The surface this nanobody covers on its target, a YolD-like protein from Ruminococcus, consists of a helix, the loop that follows it and a second loop near the C-terminus. All structures and binding effects described here come from computation, not measurement.

Target sequence: MSAYDRAAQFSSFNALEGYEDMVGEEAREVGQMETLTESEMEVLNQKINLIADVLEDGHYPVLKFTYFLNDSMKQGGSYVTMTERVRKIDVVGRKIQLFRTVGASKSYMELEMDKIKDISGDLVDFIE

Starting nanobody: QVQLVESGGGLVQAGGSLRLSCAASGYTSSIISMGWYRQAPGKERELVAGIHILSGYAYYADSVKGRFTISRDNAKNTVYLQMNSLKPEDTAVYYCAARLRRDDREVYWGQGTQVTVSS

Predicted complex (target, then binder):
């Protein structure tokens, strides 16, 4: 098990647990999740709505997410970036699922919308 | 109601080109995307290319990227699909679709046009 060496690999079941195993709790630097302004939240919502529109057409875009990962052992966390293909959006649950393929296995990861700071890529970059 | 009128299908040799057109009429102000889907015998209908109307963003199936180009004429609510470097595996019935911004996200379909690519 080398989940730490696979820091770009994330899933709702595996990536968070494995990512932290290799780094001692006291060595990790953590911060607080940033509060988005009303304007920043509106931009993010417009981006999410556009992603949802193209998903309904059967297009699965590859996008870069800036996402807050809570530390498993102390209060706070850190922002990571990930570039992944979007699988679906759960509007009621406020989650975004991303495809994740590692070797021959398929998995997915699930991002909470409230922990997303930014989404970028050709589909959404025109939204300011 | 939205009506979609397709044109441009036909028979073409491999390596050739075709241009499909789809004109939307009726209640077109609610259209959020238009695009082309295709269905070959024994296969599921798949997205070929789409365009998001307000943003102008175009998107493509991986199998057609670099060969097909979708474009639109906003004044006429018309989208075009330029298909270049056609392959036998592009043979299918091609359907125009328009997705509307409504509570149920209605989709309107054209009647379909046959594209046949001979080797």
């Amino acid at each position: 098990m080398s989940a730490y060496d696979r820091a770009a690999q994330f899933s709702s079941f595996n990536a968070l647990e494995g990512y932290e195993d290799m780094v001692g709790e006291e060595a990790r630097e953590v911060g607080q999740m940033e509060t988005l302004t009303e304007s920043e939240m509106e931009v993010l919502n417009q981006k999410i709505n556009l992603i949802a529109d193209v998903l309904e057409d059967g297009h699965y875009p590859v996008l870069k997410f800036t996402y807050f990962l809570n530390d498993s052992m102390k209060q706070g966390g850190s922002y990571v970036t990930m570039t992944e293909r979007v699988r679906k959006i759960d509007v009621v649950g406020r989650k975004i699922q991303l495809f994740r393929t590692v070797g021959a296995s398929k998995s997915y990861m699930e991002l909470e919308m409230d922990k997303i700071k930014d989404i970028s890529g050709d589909l959404v970059d025109f939204i300011e | 109601q939205v009506q979609l009128v397709e044109s441009g299908g036909g028979l073409v040799q491999a390596g050739g080109s075709l241009r499909l057109s789809c004109a939307a009429s009726g209640y077109t102000s609610s259209i959020i995307s238009m695009g082309w889907y295709r269905q070959a015998p024994g296969k599921e209908r798949e997205l070929v290319a789409g365009i998001h109307i307000l943003s102008g963003y175009a998107y493509y199936a991986d199998s057609v990227k670099g060969r097909f180009t979708i474009s639109r004429d906003n004044a006429k609510n018309t989208v075009y699909l330029q298909m270049n470097s056609l392959k036998p595996e592009d043979t299918a019935v091609y359907y125009c679709a328009a997705r509307l911004r409504r509570d149920d996200r209605e989709v309107y379909w054209g009647q379909g046009t046959q594209v046949t690519v001979s080797s």

Numbering runs sequentially along each chain rather than following an antibody scheme. The target helix presents acidic Asp53, Glu56 and Asp57 alongside hydrophobic Leu50 and Val54. Gly58 and His59 follow, and the C-terminal loop supplies Asp122, Leu123 and Phe126. Mutations are always in the binder, and each design is built on and compared with the current lead, initially the starting nanobody.

## Design 1: p.Arg105Lys

The p.Arg105Lys variant's affinity probably stays level with the current lead's. In the binder's CDR3, Arg105 forms salt bridges with target Asp53 and Glu56, whereas lysine only grazes Glu56. These bridges may add little, provided a positive charge stays near the acidic helix. The mutation is not kept.

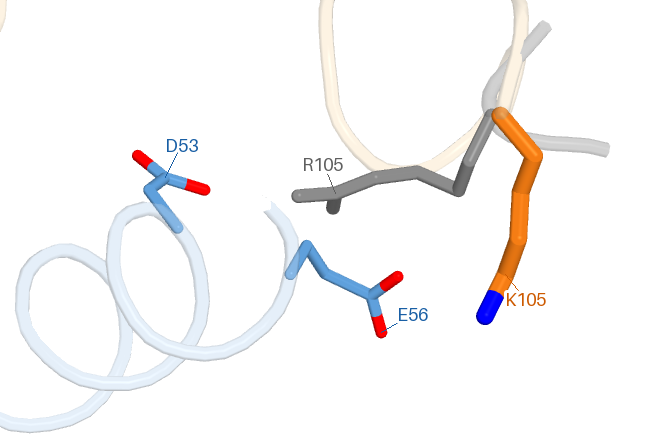
p.Arg105Lys beside target Asp53 and Glu56, with the old side chain gray, the new one orange and target residues blue. In every panel, a dashed line is a polar contact in that particular model; the text goes by what most predictions agree on, which may be fewer bonds.

## Design 2: p.Tyr57Phe/p.Arg99Tyr

Binding after p.Tyr57Phe/p.Arg99Tyr is predicted to be far worse than the current lead's, with no reliable pose. Binder Tyr57, in CDR2, rests on target Asp122 and Leu123. Binder Arg99, in CDR3, lies against target Glu56, hydrogen-bonds to its backbone and forms salt bridges with it and Asp57. Losing that charge is a plausible cause, but the missing hydroxyl at binder position 57 could also matter.

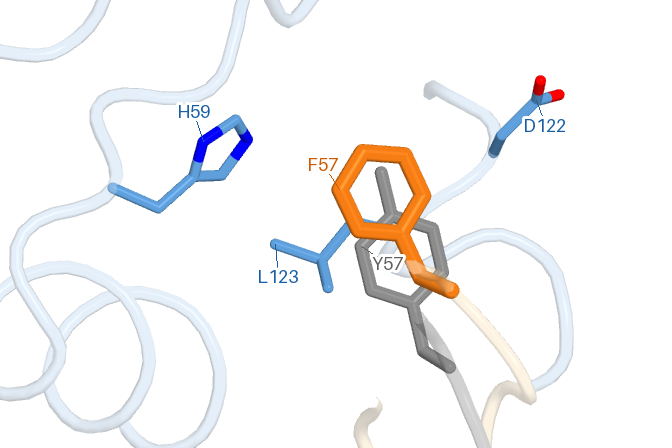
p.Tyr57Phe with target His59, Asp122 and Leu123.

## Design 3: p.Tyr57Gly/p.Tyr59Leu

Owing to p.Tyr57Gly/p.Tyr59Leu, the modelled complex weakens sharply and has no dependable arrangement. Binder Tyr59, also in CDR2, lies against target Val54, Asp57 and His59 and hydrogen-bonds to Asp57. Leucine cannot make that bond, while glycine leaves no side chain to reach target Asp122 and Leu123. Either loss could be responsible.

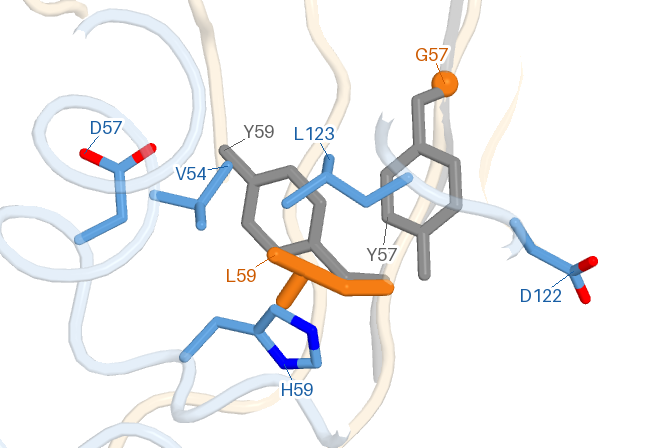
p.Tyr57Gly/p.Tyr59Leu laid onto the earlier design's pose, with target Val54, Asp57, His59, Asp122 and Leu123.

## Design 4: p.Tyr57Trp

The p.Tyr57Trp variant's affinity probably sinks far below the current lead's. This mutation alone leaves the binder's placement uncertain. The broad, rigid indole may not fit where tyrosine meets target Asp122 and Leu123, though no clash can be established without a trustworthy pose.

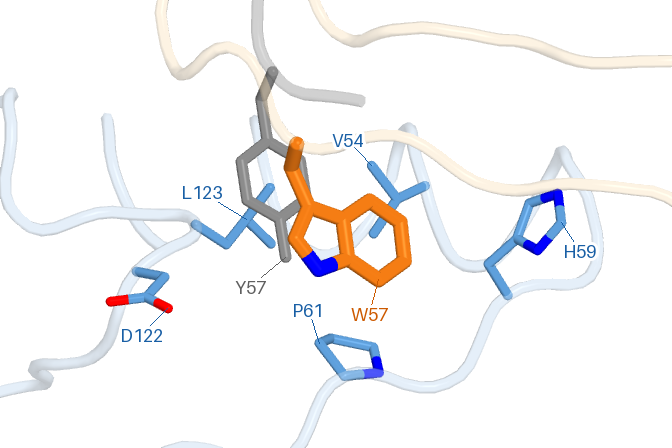
p.Tyr57Trp with target Val54, His59, Pro61, Asp122 and Leu123.

## Design 5: p.Ile32Ser/p.Arg105Lys

Binding after p.Ile32Ser/p.Arg105Lys is expected to be worse than the current lead's. Binder Ile32, in CDR1, leans on target Asp53, which the smaller serine hardly reaches. Binder Lys105 has no lasting contact, and a new hydrogen bond from binder Tyr57 to target His59 does not appear to compensate. Since p.Arg105Lys alone is about neutral, the cost likely comes from the serine or from the combination, which loosens the hold on target Asp53.

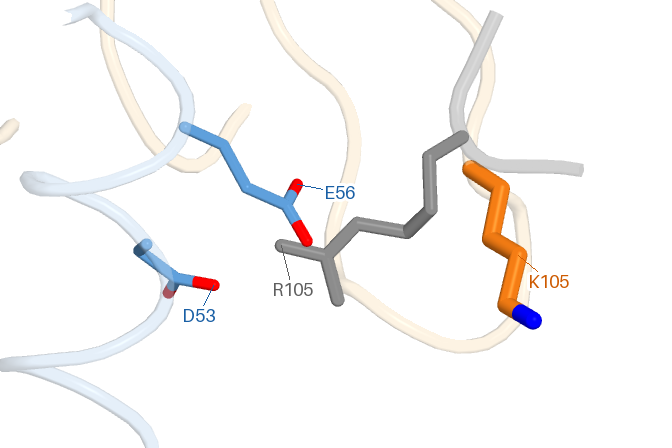
p.Arg105Lys with target Asp53 and Glu56.

## Design 6: p.Tyr59Phe

Owing to p.Tyr59Phe, the complex is predicted to weaken. Phenylalanine keeps the ring's contacts with target Val54, Asp57 and His59 but loses the hydrogen bond to Asp57. Only the hydroxyl has been removed, so this is good evidence that the bond contributes. A carboxylate covered by a ring generally benefits from a donor beside it.

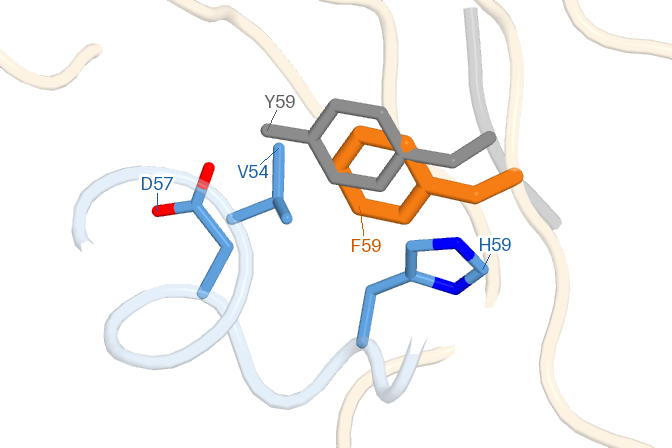
p.Tyr59Phe with target Val54, Asp57 and His59.

## Design 7: p.Ser55Asp/p.Arg105Thr

The p.Ser55Asp/p.Arg105Thr variant's affinity probably falls far below the current lead's, and no convincing pose emerges. Binder Ser55, in CDR2, touches target Phe126, a poor neighbour for a carboxylate. Threonine, meanwhile, cannot reproduce binder Arg105's salt bridges with target Asp53 and Glu56. Both mutations make the binder more negative against an acidic surface, and their effects cannot be separated.

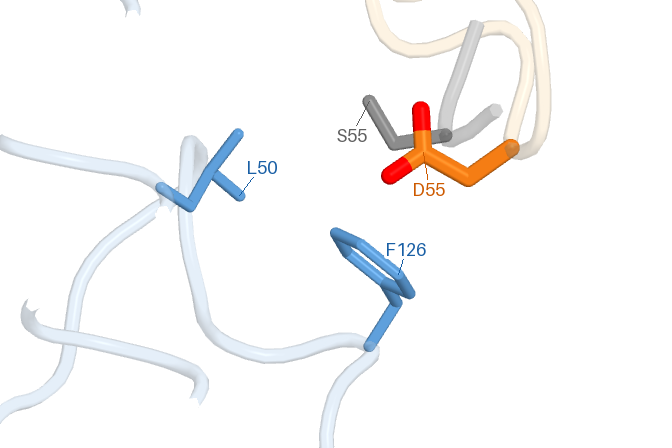
p.Ser55Asp with target Leu50 and Phe126.

## Design 8: p.His52Tyr

Computed binding after p.His52Tyr is much worse than the current lead's, and the pose is unresolved. Binder His52, in CDR2, sits against target Leu50 and hydrogen-bonds to Asp53, serving both the hydrophobic and acidic parts of the helix. Tyrosine is longer and holds its donor farther out, so it probably cannot do both in the same space.

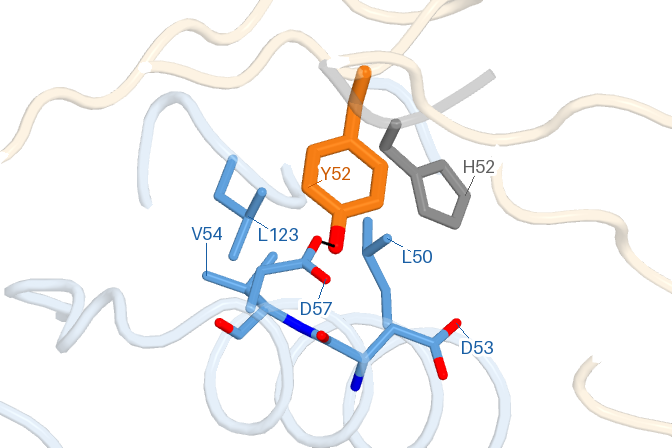
p.His52Tyr with target Leu50, Asp53, Val54, Asp57 and Leu123.

## Design 9: p.Tyr57His/p.Tyr59Arg

Owing to p.Tyr57His/p.Tyr59Arg, the modelled complex weakens greatly and lacks a settled pose. Histidine has less reach than tyrosine toward target Asp122 and Leu123. Arginine could in principle pair with target Asp57, but it gives up the ring that covers Val54 and His59. Adding positive charge evidently does not guarantee a gain, although neither mutation is isolated.

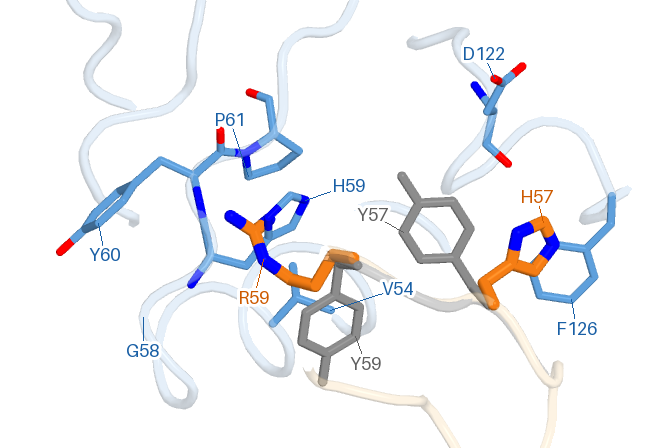
p.Tyr57His/p.Tyr59Arg laid onto the earlier design's pose, with target Val54, Gly58, His59, Tyr60, Pro61, Asp122 and Phe126.

## Design 10: p.Ile32His/p.Arg99Lys

The p.Ile32His/p.Arg99Lys variant's affinity probably drops well below the current lead's, with no credible placement. Lysine retains binder Arg99's charge but lacks the broad guanidinium that can engage target Asp57 and Glu56, backbone included, at once. That geometry may matter, or histidine may fit poorly where binder Ile32 meets target Asp53.

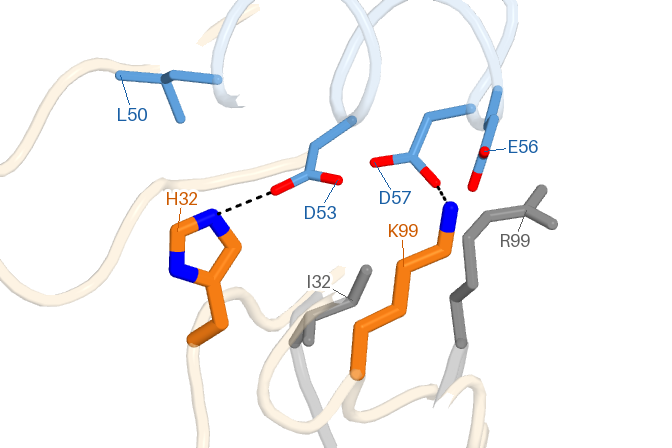
p.Ile32His/p.Arg99Lys with target Leu50, Asp53, Glu56 and Asp57.

## Design 11: p.Ser33Tyr/p.Tyr57Gly

Binding after p.Ser33Tyr/p.Tyr57Gly is predicted to be far poorer than the current lead's, and the binder finds no firm position. Binder Ser33, in CDR1, hydrogen-bonds to target Asp57 at short range, where tyrosine may be too bulky. Glycine again removes the side chain that meets target Asp122 and Leu123, so the loss cannot be assigned to one site.

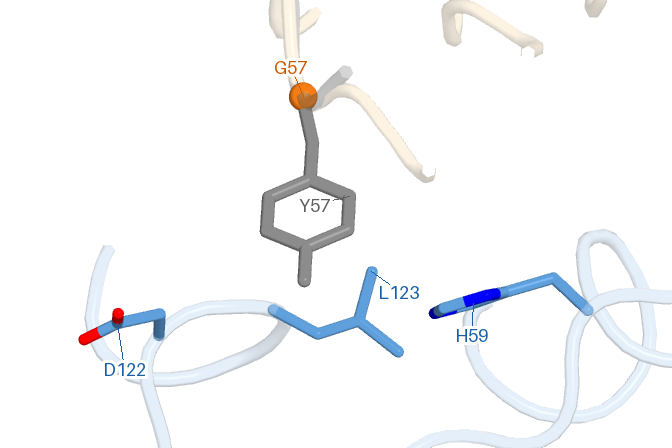
p.Tyr57Gly laid onto the earlier design's pose, with target His59, Asp122 and Leu123.

## Design 12: p.Tyr57Lys

Owing to p.Tyr57Lys, the complex is predicted to strengthen, and this design becomes the current lead. Where tyrosine simply rests on target Asp122 and Leu123, lysine forms a salt bridge with Asp122, hydrogen-bonds to its backbone and lies along Leu123 and Phe126. A slender hydrocarbon chain with a charged tip seems to suit this mixed loop in a way that tryptophan does not.

Elsewhere, binder framework residue Asp62 gains a salt bridge with Arg85 on a target strand. Binder Ile32 loses its contact with target Asp53, which suggests that contact is dispensable here.

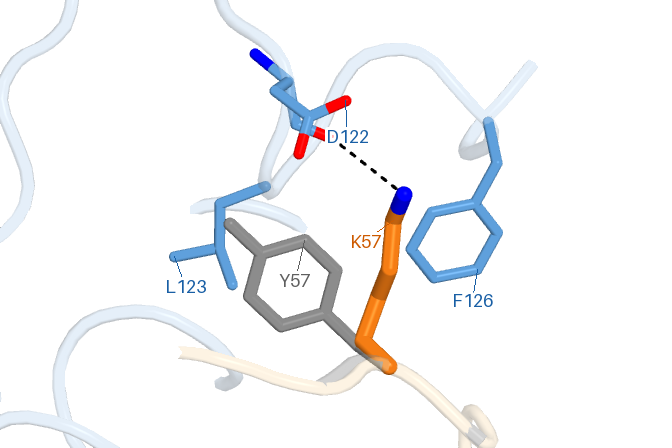
p.Tyr57Lys with target Asp122, Leu123 and Phe126, the old binder laid onto the new pose.

## Design 13: p.Asp104Ser/p.Arg105Asn

The p.Asp104Ser/p.Arg105Asn variant's affinity probably sinks far below that of the current lead, which now carries Lys57. Binder position 104, in CDR3, has no persistent target contact before or after, while asparagine gives up binder Arg105's salt bridge with target Glu56. The pose shifts, and binder Lys57 loses its salt bridge with target Asp122. Since lysine is tolerated at binder position 105 in the starting design, the loss of charge may be to blame, but Asp104 could also help shape CDR3.

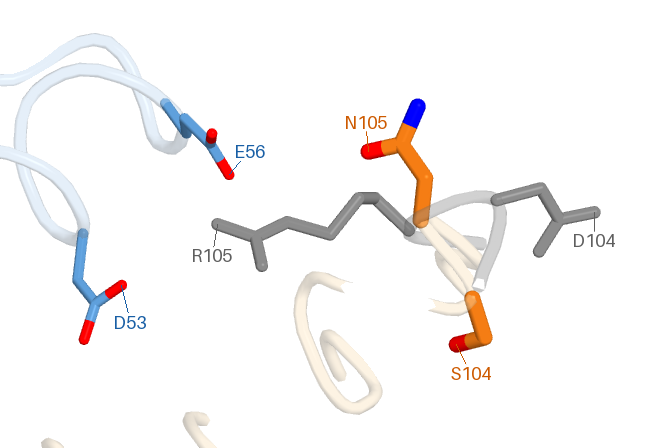
p.Asp104Ser/p.Arg105Asn with target Asp53 and Glu56.

## Design 14: p.Ser55Trp/p.Lys57His

Binding after p.Ser55Trp/p.Lys57His is expected to be far worse than the current lead's, with no well-defined pose. Histidine is shorter than lysine and mostly neutral, making it an unlikely substitute in the salt bridge with target Asp122. Tryptophan adds considerable bulk where binder Ser55 already touches target Phe126. Either could disrupt the fit against this loop.

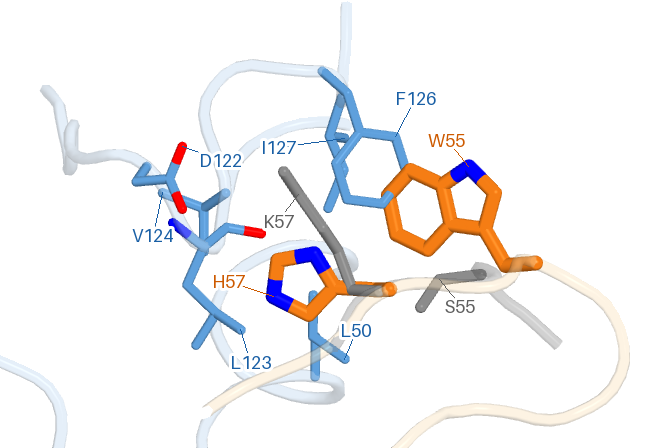
p.Ser55Trp/p.Lys57His laid onto the earlier design's pose, with target Leu50, Asp122, Leu123, Val124, Phe126 and Ile127.

## Design 15: p.Leu54Arg/p.Ser55Ala

Owing to p.Leu54Arg/p.Ser55Ala, the modelled complex strengthens, and both mutations pass into the current lead. Binder Ala55 keeps serine's contact with target Phe126 and adds one with Leu50, consistent with a methyl group suiting this hydrophobic spot. Binder position 54, also in CDR2, makes no sustained contact as leucine or arginine. Its new charge might help at a distance, so alanine cannot take sole credit.

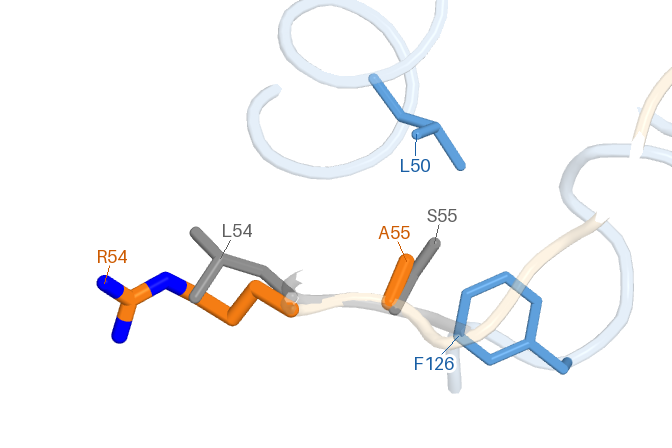
p.Leu54Arg/p.Ser55Ala with target Leu50 and Phe126.

## The final design and the target's preferences

The best design overall carries p.Leu54Arg/p.Ser55Ala/p.Tyr57Lys. It is predicted to bind far better than the starting nanobody, through a confidently modelled interface.

Final nanobody: QVQLVESGGGLVQAGGSLRLSCAASGYTSSIISMGWYRQAPGKERELVAGIHIRAGKAYYADSVKGRFTISRDNAKNTVYLQMNSLKPEDTAVYYCAARLRRDDREVYWGQGTQVTVSS

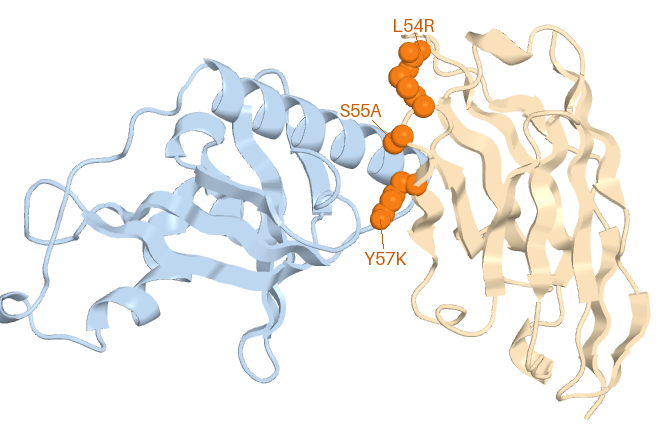
The whole final complex, with the target pale blue, the binder pale orange and side chains that differ from the start as orange spheres.

Along the target helix, the predictions favor well-placed hydrogen-bond donors. Target Asp57 is the hub, engaging binder Ser33, Tyr59 and Arg99 and, through its backbone, framework Tyr37. Binder Arg99 also holds target Glu56, while binder His52 spans target Leu50 and Asp53. Single mutations support keeping His52 and the Tyr59 hydroxyl; the evidence for Ser33 and Arg99 comes from contacts and paired mutations. At the margins, binder Leu47 covers target Gly58 and His59, and binder Asp62 pairs with target Arg85.

At the target's C-terminal loop, the predictions favor a long, flexible, positive side chain at binder position 57, with lysine reaching target Asp122 across Leu123 and Phe126. A small nonpolar residue appears to suit binder position 55. Positive charge at binder position 105 is prudent to keep, although it makes no steady contact in the final model.

The clearest things to avoid are larger rings at binder positions 52 and 57 and removal of the Tyr59 hydroxyl. With less certainty, because they appear only in pairs, the predictions also disfavor bulk at binder positions 33 and 55, an acid at 55, glycine or histidine at 57 and replacement of Arg99.